Fitting a minibinder to a Salmonella nucleoside transporter

The surface this binder covers is a stretch of beta sheet, where glycines leave room between hydrophobic side chains and the neighbouring loops offer both charged and nonpolar groups. It belongs to a Salmonella enterica protein annotated as a nucleoside transporter, possibly one domain of it. Every structure and outcome here is a model's prediction about the interface, with no laboratory measurement behind it.

Target sequence: MKDGIYTVAFESSLQSVGEGIAVVSGGRVHGGDIAFTCQGRLTPPWLELEVCPYRNDIPSTLGIEGNYTLEMRYREEREGEYHFSGYVRGYPARRLDAHAVFLTPLLE

Starting binder, 70 residues: SNNNSSSYEEELRKLFRYLIKLLREIIRSGTFDEEEVLRRLKNKFPGFSEEELRIFVNFLKIIFEAAKQQ

A model of the two together, with the target as the first chain:
């Protein structure tokens, strides 16, 4: 997965939708959305992503309170576009699909 | 039956899309000025408290610092 900043659109198995942003740099991921931050590590074709709420008034798209870990697998659909699919560790029925689209390179 | 939380979430999503726009400008310039970002958010989204807006300024700072990696 090419280093850069990505816009992310996602949908959960609870049919909640959201959008976020992610930075990919040297196999590490940092990102978030309106209510959560996340960080993780790419081990192709796998992503392990730790998700942490930074506010308590917006429920998660996955219906989990507090911190959780996503175990995801990804593929390139076309240049600069990736599909991620996975689930919450410990809750395999709580799934997430995401599409990441390259926005801009990192700063040098 | 007024759904204020739904309207509030809609405003949050507008704010987040504006953060993405600001991030593109900040990456292009290579500089991140917290007080300038806060000032722009206050002007664009006057219905949010400064405390709420600083949460998003801090989020944007984290993203910017990650974008400087390597």
């Amino acid at each position: 997965m090419k280093d850069g900043i990505y816009t992310v659109a996602f949908e959960s198995s609870l049919q909640s939708v959201g959008e976020g942003i992610a930075v990919v740099s040297g196999g590490r991921v940092h990102g978030g959305d309106i209510a959560f931050t996340c960080q993780g590590r790419l081990t192709p074709p796998w992503l392990e992503l730790e998700v942490c709420p930074y506010r308590n008034d917006i429920p998660s798209t996955l219906g989990i309170e507090g911190n959780y870990t996503l175990e995801m697998r990804y593929r390139e659909e076309r240049e600069g576009e990736y599909h991620f699919s996975g689930y919450v560790r410990g809750y395999p029925a709580r799934r997430l699909d995401a599409h990441a689209v390259f926005l801009t390179p990192l700063l040098e | 039956s007024n759904n204020n939380s739904s309207s509030y979430e809609e405003e949050l999503r507008k704010l987040f899309r504006y953060l993405i726009k600001l991030l593109r400008e900040i990456i292009r310039s290579g500089t991140f000025d917290e007080e300038e970002v806060l000032r722009r958010l206050k002007n664009k989204f006057p219905g949010f408290s400064e405390e709420e807006l600083r949460i998003f300024v801090n989020f944007l700072k984290i993203i910017f610092e990650a974008a400087k990696q390597q």

The binder meets the target through its first and third helices. Each variant mutates the incumbent, meaning the best design so far. Mutated residues always belong to the binder, and their contact partners to the target.

What does p.Phe16Asn + p.Ile55Glu do? Phe16 rests on target Gly20, Asp33 and Ile34, and Ile55 on Tyr54. The variant scores below the starting design. The model cannot place it reliably, so the loss of hydrophobic contact is only a possible cause.

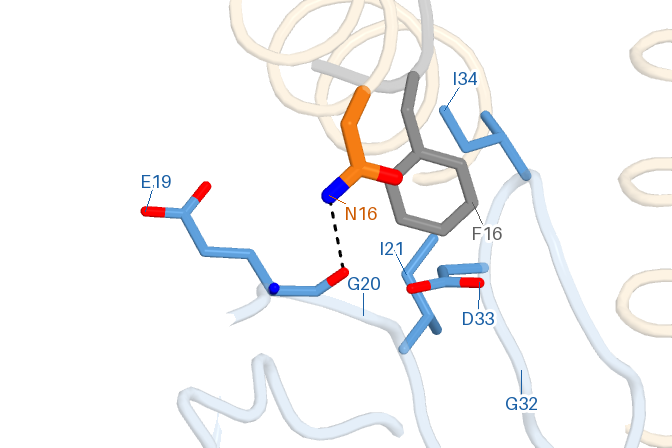
The p.Phe16Asn site near target Gly20, Asp33 and Ile34, with the old side chain gray, the new one orange and target residues blue. Dashes in these pictures mark polar contacts in a single prediction; the text goes by what most predictions agree on, which may be fewer bonds.

How about p.Arg13Lys + p.Phe16Asn + p.Leu23Ile + p.Gly47Met? Arg13 and Phe16 share target Ile34, Leu23 touches Ile5 and Ile21, and Gly47, in a loop, has no regular partner. Predicted affinity is far lower. No dependable arrangement emerges to show why.

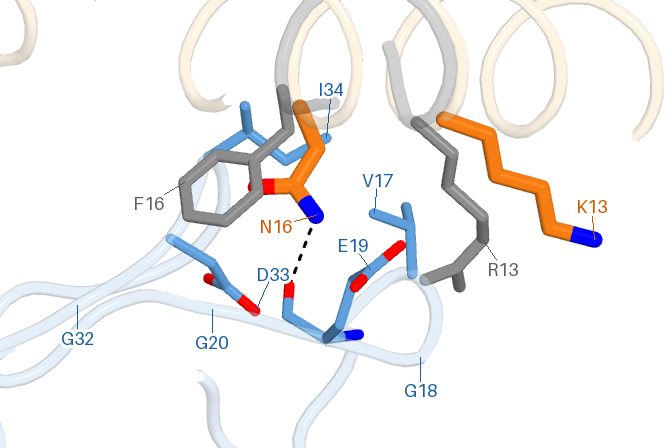
Mutations p.Phe16Asn + p.Arg13Lys beside target Val17, Glu19 and Ile34.

What follows from p.Phe16Asn + p.Arg24Leu + p.Ile27Val + p.Glu52Asp? Besides Phe16, this replaces Arg24 on target Leu103, Ile27 on Ile5 and Leu107, and Glu52, which forms a salt bridge with Arg55. The set is predicted to be harmful. Asn16 hydrogen-bonds to the Glu19 backbone and the other replacements keep their partners. However, the phenylalanine's packing and binder Arg17's salt bridge to Glu19 disappear, which may outweigh the new bond.

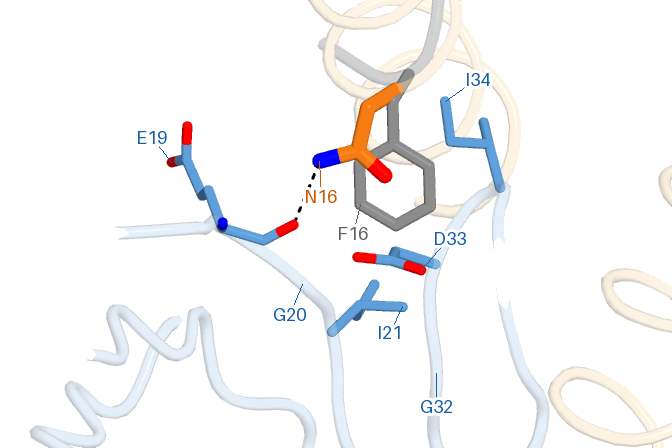
Mutation p.Phe16Asn with target Glu19, Gly20 and Ile34.

How does helix 3 take p.Glu52Trp + p.Phe56Tyr + p.Ala67Asp? Glu52 pairs with target Arg55, Phe56 lies against Ile34 and Tyr54, and Ala67 shares a backbone hydrogen bond with Leu107. This scores far below the incumbent. Its placement is uncertain, but removing a salt bridge and putting charge near a leucine are plausible costs.

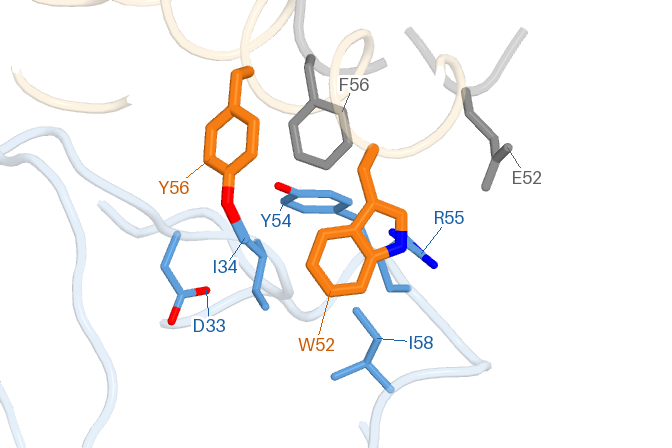
Mutations p.Phe56Tyr + p.Glu52Trp near target Ile34, Tyr54 and Arg55.

And p.Tyr8Arg + p.Glu52Asp + p.Phe56His? Tyr8 hydrogen-bonds to target Arg55, Glu52 pairs with its charge, and Phe56 touches Ile34 and Tyr54. Predicted affinity is higher, making this the incumbent. Asp52 keeps the salt bridge, while His56 stays on Tyr54 and hydrogen-bonds to Arg55. A polar ring may suit this loop well enough to offset Arg8 sitting near the like-charged Arg55, though no mutation is tested alone.

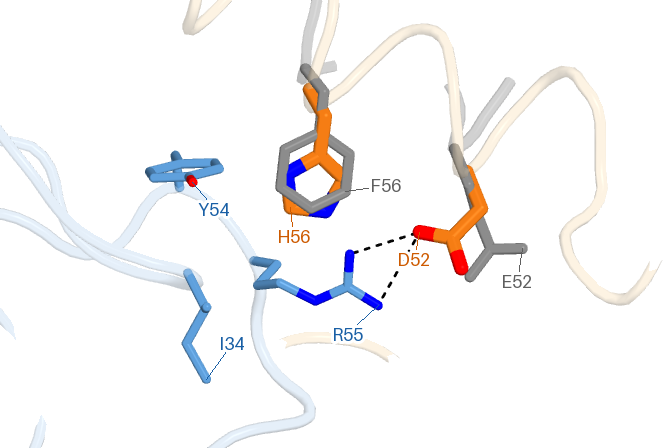
Mutations p.Phe56His + p.Glu52Asp beside target Tyr54 and Arg55.

Where does p.Arg24Glu + p.Asp52Glu + p.Phe59Thr + p.Gln69Arg lead? Arg24 meets target Leu103, Asp52 pairs with Arg55, and Gln69 grazes Ser25 and Leu106. Phe59 spans Ile21, Gly31, Gly32, Thr37 and Tyr54. The combination is predicted to be very harmful and has no reliable placement. Threonine may be too small to fill the space above the glycines.

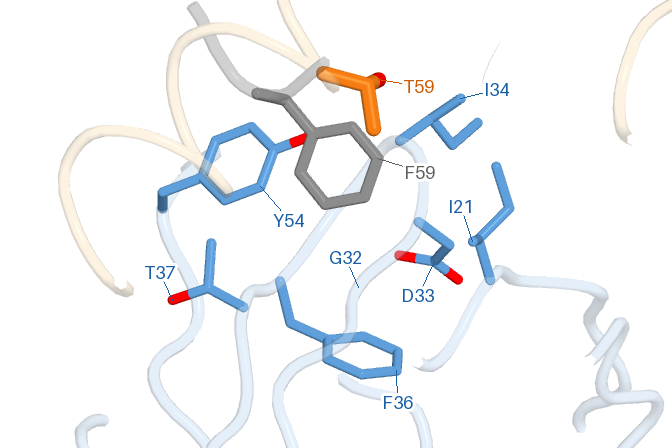
Mutation p.Phe59Thr among target Ile21, Gly32, Thr37 and Tyr54.

What happens with p.Arg17Tyr + p.Leu23Tyr + p.Ala67Pro? Arg17 pairs with target Glu19, Leu23 touches Ile21, and Ala67 meets Ile5 and bonds to the Leu107 backbone. The variant scores far below the incumbent. Its contacts are unresolved, although the salt bridge cannot survive and proline could distort the end of helix 3.

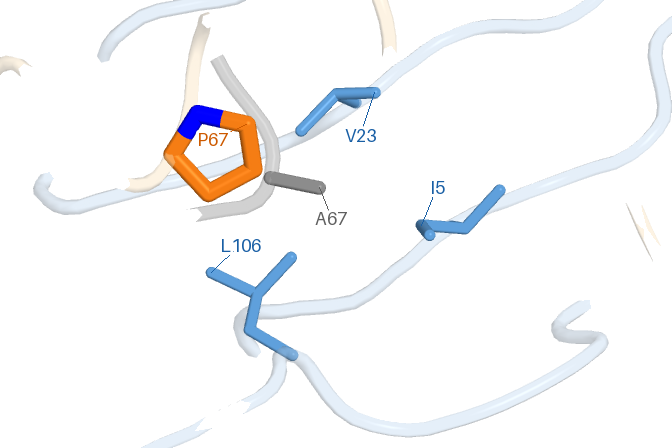
Mutation p.Ala67Pro near target Ile5, Val23 and Leu106.

How does p.Phe16Asn + p.Arg24Leu + p.Ile27Val + p.Ile55Glu fare? Phe16 covers the patch around target Gly20 and Ile34, Arg24 touches Leu103, Ile27 meets Ile5 and Leu107, and Ile55 meets Tyr54. Predicted affinity is lower. Asn16 bonds to the Glu19 backbone and Glu55 gains a salt bridge with Arg55. Yet binder Phe59 loses Gly31 and binder Ile63 loses Ile21, suggesting a looser fit on the sheet.

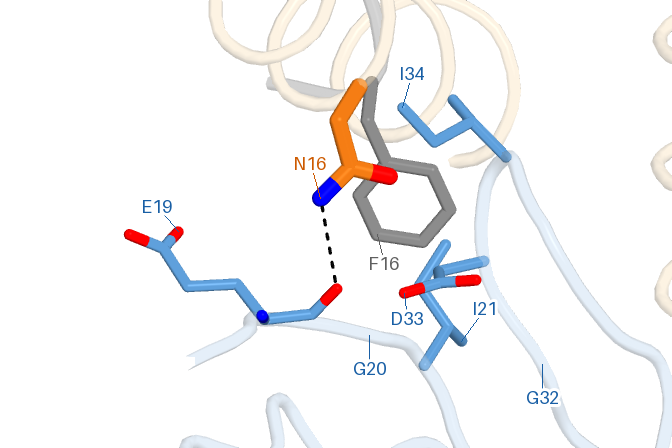
Mutation p.Phe16Asn beside target Glu19, Ile21 and Ile34.

What about p.Arg13Phe + p.Arg17Lys + p.Arg24Met, all in helix 1? Arg13 brushes target Val17 and Ile34, Arg17 pairs with Glu19, and Arg24 lies on Leu103. This scores far below the incumbent. Phe13 only skims Glu19, Lys17 keeps the salt bridge, and Met24 reaches Leu103 and Thr104. Binder Phe59 loses Gly31, but the contacts hardly explain so large a drop.

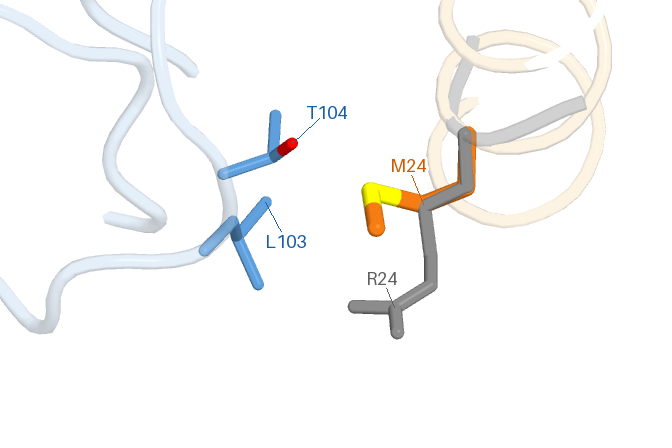
Mutation p.Arg24Met with target Leu103 and Thr104.

What comes of p.Leu23Phe + p.Ile62Phe? Leu23 touches target Ile21, while Ile62 has no consistent partner. The pair is predicted to be helpful and is carried forward. Phe23 reaches Ile5 as well as Ile21, and Phe62 settles against His30, Thr37 and Gln39. The larger rings probably cover surface beyond the old side chains' reach, and either or both could be responsible.

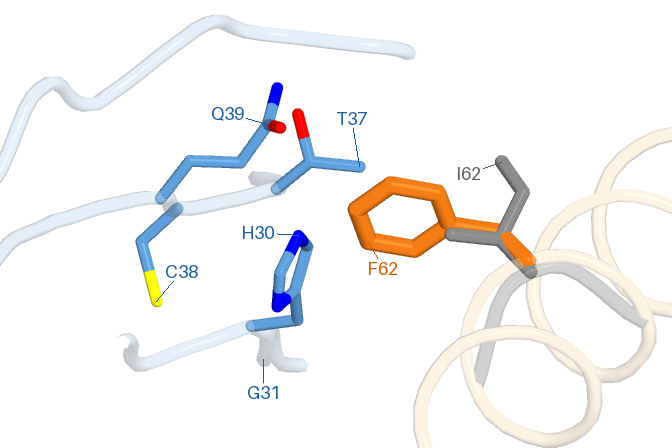
Mutation p.Ile62Phe near target His30, Thr37 and Gln39.

How does p.Arg8His + p.Ile55Glu + p.Gln69Ile compare? Arg8 now forms a salt bridge with target Asp57, Ile55 touches Tyr54, and Gln69 rests on Leu106. It scores below the incumbent. Ile69 adds a backbone bond with Leu107, but His8 scarcely reaches Asp57, and Glu55 stays on Tyr54 without a salt bridge. Poorer charge pairing may be the cost.

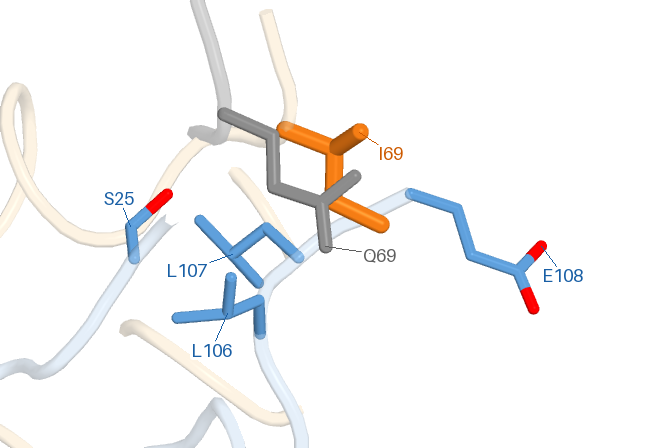
Mutation p.Gln69Ile beside target Leu106 and Leu107.

What is the effect of p.Phe16Asn + p.Ile27Val + p.Ile55Glu + p.Ile63Leu? Phe16 covers target Gly20, Asp33 and Ile34, Ile27 meets Ile5 and Leu107, Ile55 meets Tyr54, and Ile63 touches Ile21 and Gly31. The variant scores above the incumbent and replaces it. Asn16 hydrogen-bonds to the backbones of Glu19 and Ile34, Glu55 pairs with Arg55, and Val27 and Leu63 keep their predecessors' partners. Binder Leu15 and Leu19 also close onto Ile34.

Apart from p.Ile63Leu, these mutations all appear together in an earlier, lower-scoring variant. Here they have Phe23, Phe62, Leu63 and a retained Arg24 around them, so their value probably depends on context.

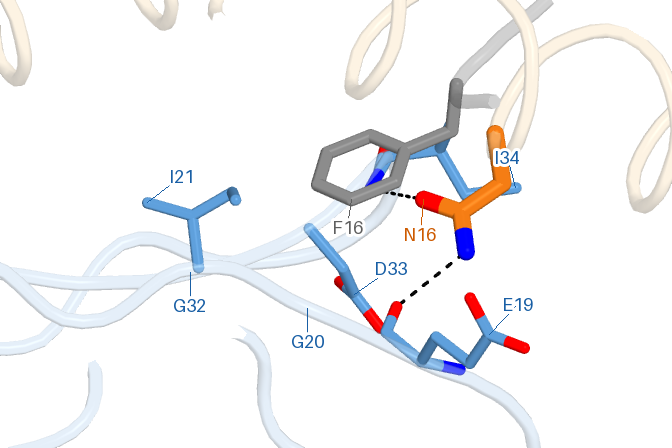
Mutation p.Phe16Asn among target Glu19, Asp33 and Ile34.

What does p.Leu12Lys + p.Asp52Asn + p.Leu63Ser bring? Leu12 lies against target Ile34 and Ile58, Asp52 pairs with Arg55, and Leu63 covers Ile21 and Gly31. Predicted affinity is much lower, and the model finds no convincing fit. Polar groups facing hydrophobic patches and the loss of an acid are reasonable suspects.

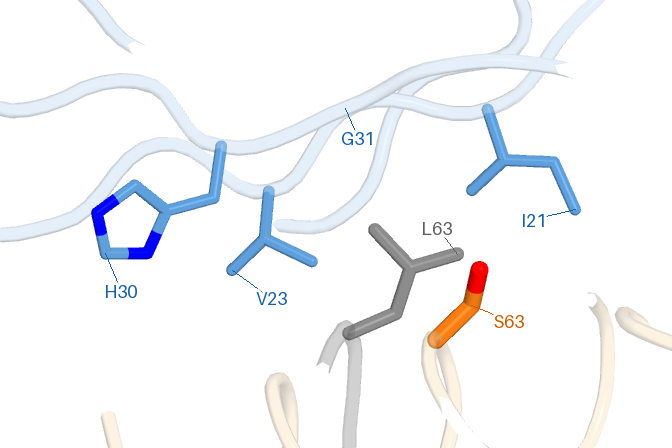
Mutation p.Leu63Ser near target Ile21 and Gly31.

And p.Val27Glu + p.Ala67Leu + p.Gln70Arg? Val27 and Ala67 both touch target Ile5 and Leu107, while Gln70 has no lasting contact. These are predicted to be very harmful together. Arg70 bonds to the Leu107 backbone, but Leu67 shifts to Val23 and loses alanine's bond to Leu107. Glu27 sits against Ile5 and Leu107, where its charge is probably unwelcome.

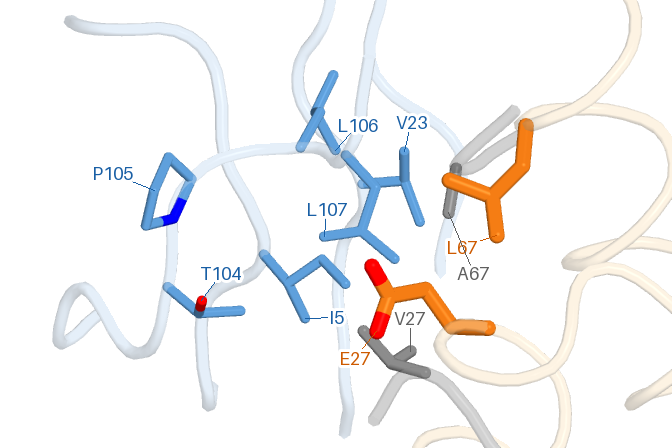
Mutations p.Val27Glu + p.Ala67Leu with target Ile5, Val23 and Leu107.

Where does p.Asn16Arg + p.Arg24Phe + p.Gly30Phe land? Asn16 bonds to the target backbone, Arg24 touches Leu103, and Gly30 grazes Leu107 from a loop. It scores far below the incumbent. Phe24 and Phe30 rest on those leucines, while Arg16 touches Glu19 and Ile34 without the hydrogen bonds. Losing those bonds may contribute.

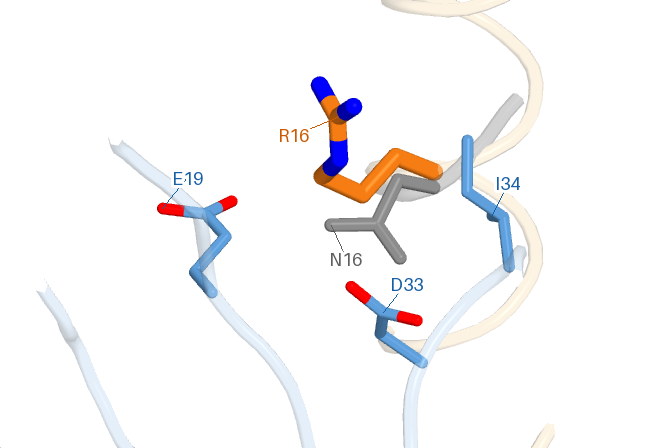
Mutation p.Asn16Arg beside target Glu19, Asp33 and Ile34.

How about p.Arg24Ile + p.Glu55Ile + p.Phe62His? Arg24 meets target Leu103, Glu55 engages Tyr54 and Arg55, and Phe62 covers His30, Thr37 and Gln39. Predicted affinity is lower. Ile24 keeps Leu103 and Ile55 keeps Tyr54, but Glu55's salt bridge is gone and His62 makes no consistent contact, both likely costs.

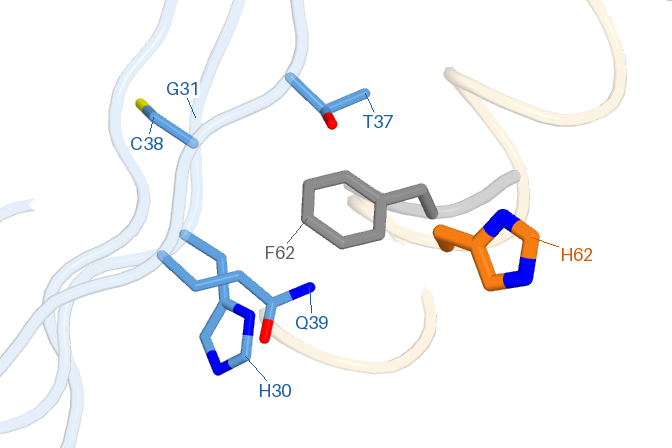
Mutation p.Phe62His near target His30, Thr37 and Gln39.

What results from p.Leu12Met + p.Asn16Met + p.Asp52Trp + p.Ala66Val? Leu12 touches target Ile34 and Ile58, Asn16 bonds to the backbone, Asp52 pairs with Arg55, and Ala66 meets Val23 and His30. The set is predicted to be strongly harmful. Met12 and Val66 keep the same partners, Met16 packs broadly, and Trp52 hydrogen-bonds with Arg55 and Asp57. These gains apparently cannot replace Asn16's bonds and Asp52's salt bridge.

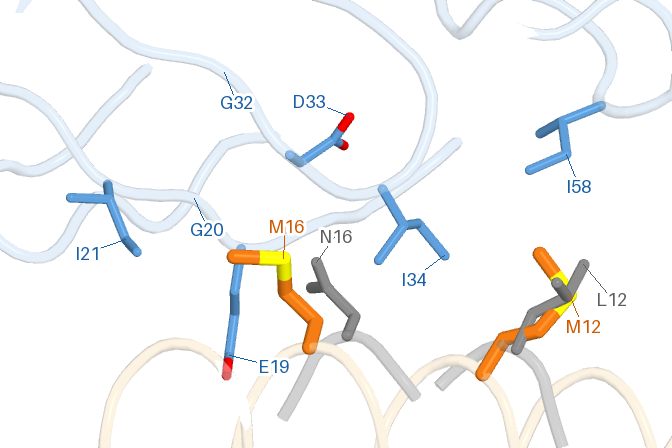
Mutations p.Asn16Met + p.Leu12Met among target Glu19, Ile34 and Ile58.

The best design overall carries p.Tyr8Arg + p.Phe16Asn + p.Leu23Phe + p.Ile27Val + p.Glu52Asp + p.Ile55Glu + p.Phe56His + p.Ile62Phe + p.Ile63Leu. It scores far above the start, with a confidently modelled interface.

Final binder: SNNNSSSREEELRKLNRYLIKLFREIVRSGTFDEEEVLRRLKNKFPGFSEEDLREHVNFLKFLFEAAKQQ

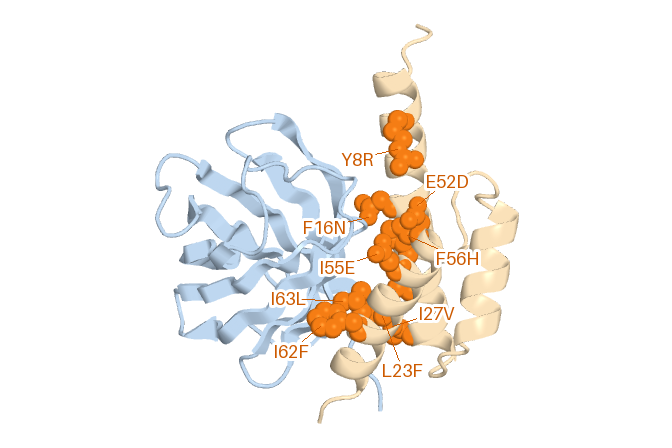
The final complex, with the target pale blue, the binder pale orange and side chains that differ from the start as orange spheres.

Across the sheet, the predictions favor a hydrophobic binder face: phenylalanines at 23, 59 and 62, with aliphatic residues at 27 and 63. Around target Ile34, they favor leucines at binder positions 12, 15 and 19 and, in this setting, an asparagine at 16 that bonds to the target backbone. Opposite target Tyr54 and Arg55, they favor acids at binder positions 52 and 55 and histidine at 56.

They disfavor polar replacements at binder positions 27, 59 and 63, removal of the acid at 52, and larger residues in place of Ala67. Every variant replacing binder Arg24 also scores lower, although its contacts do not show why. Because the mutations always come in groups, these preferences are best read as a working combination, with each position's share still uncertain.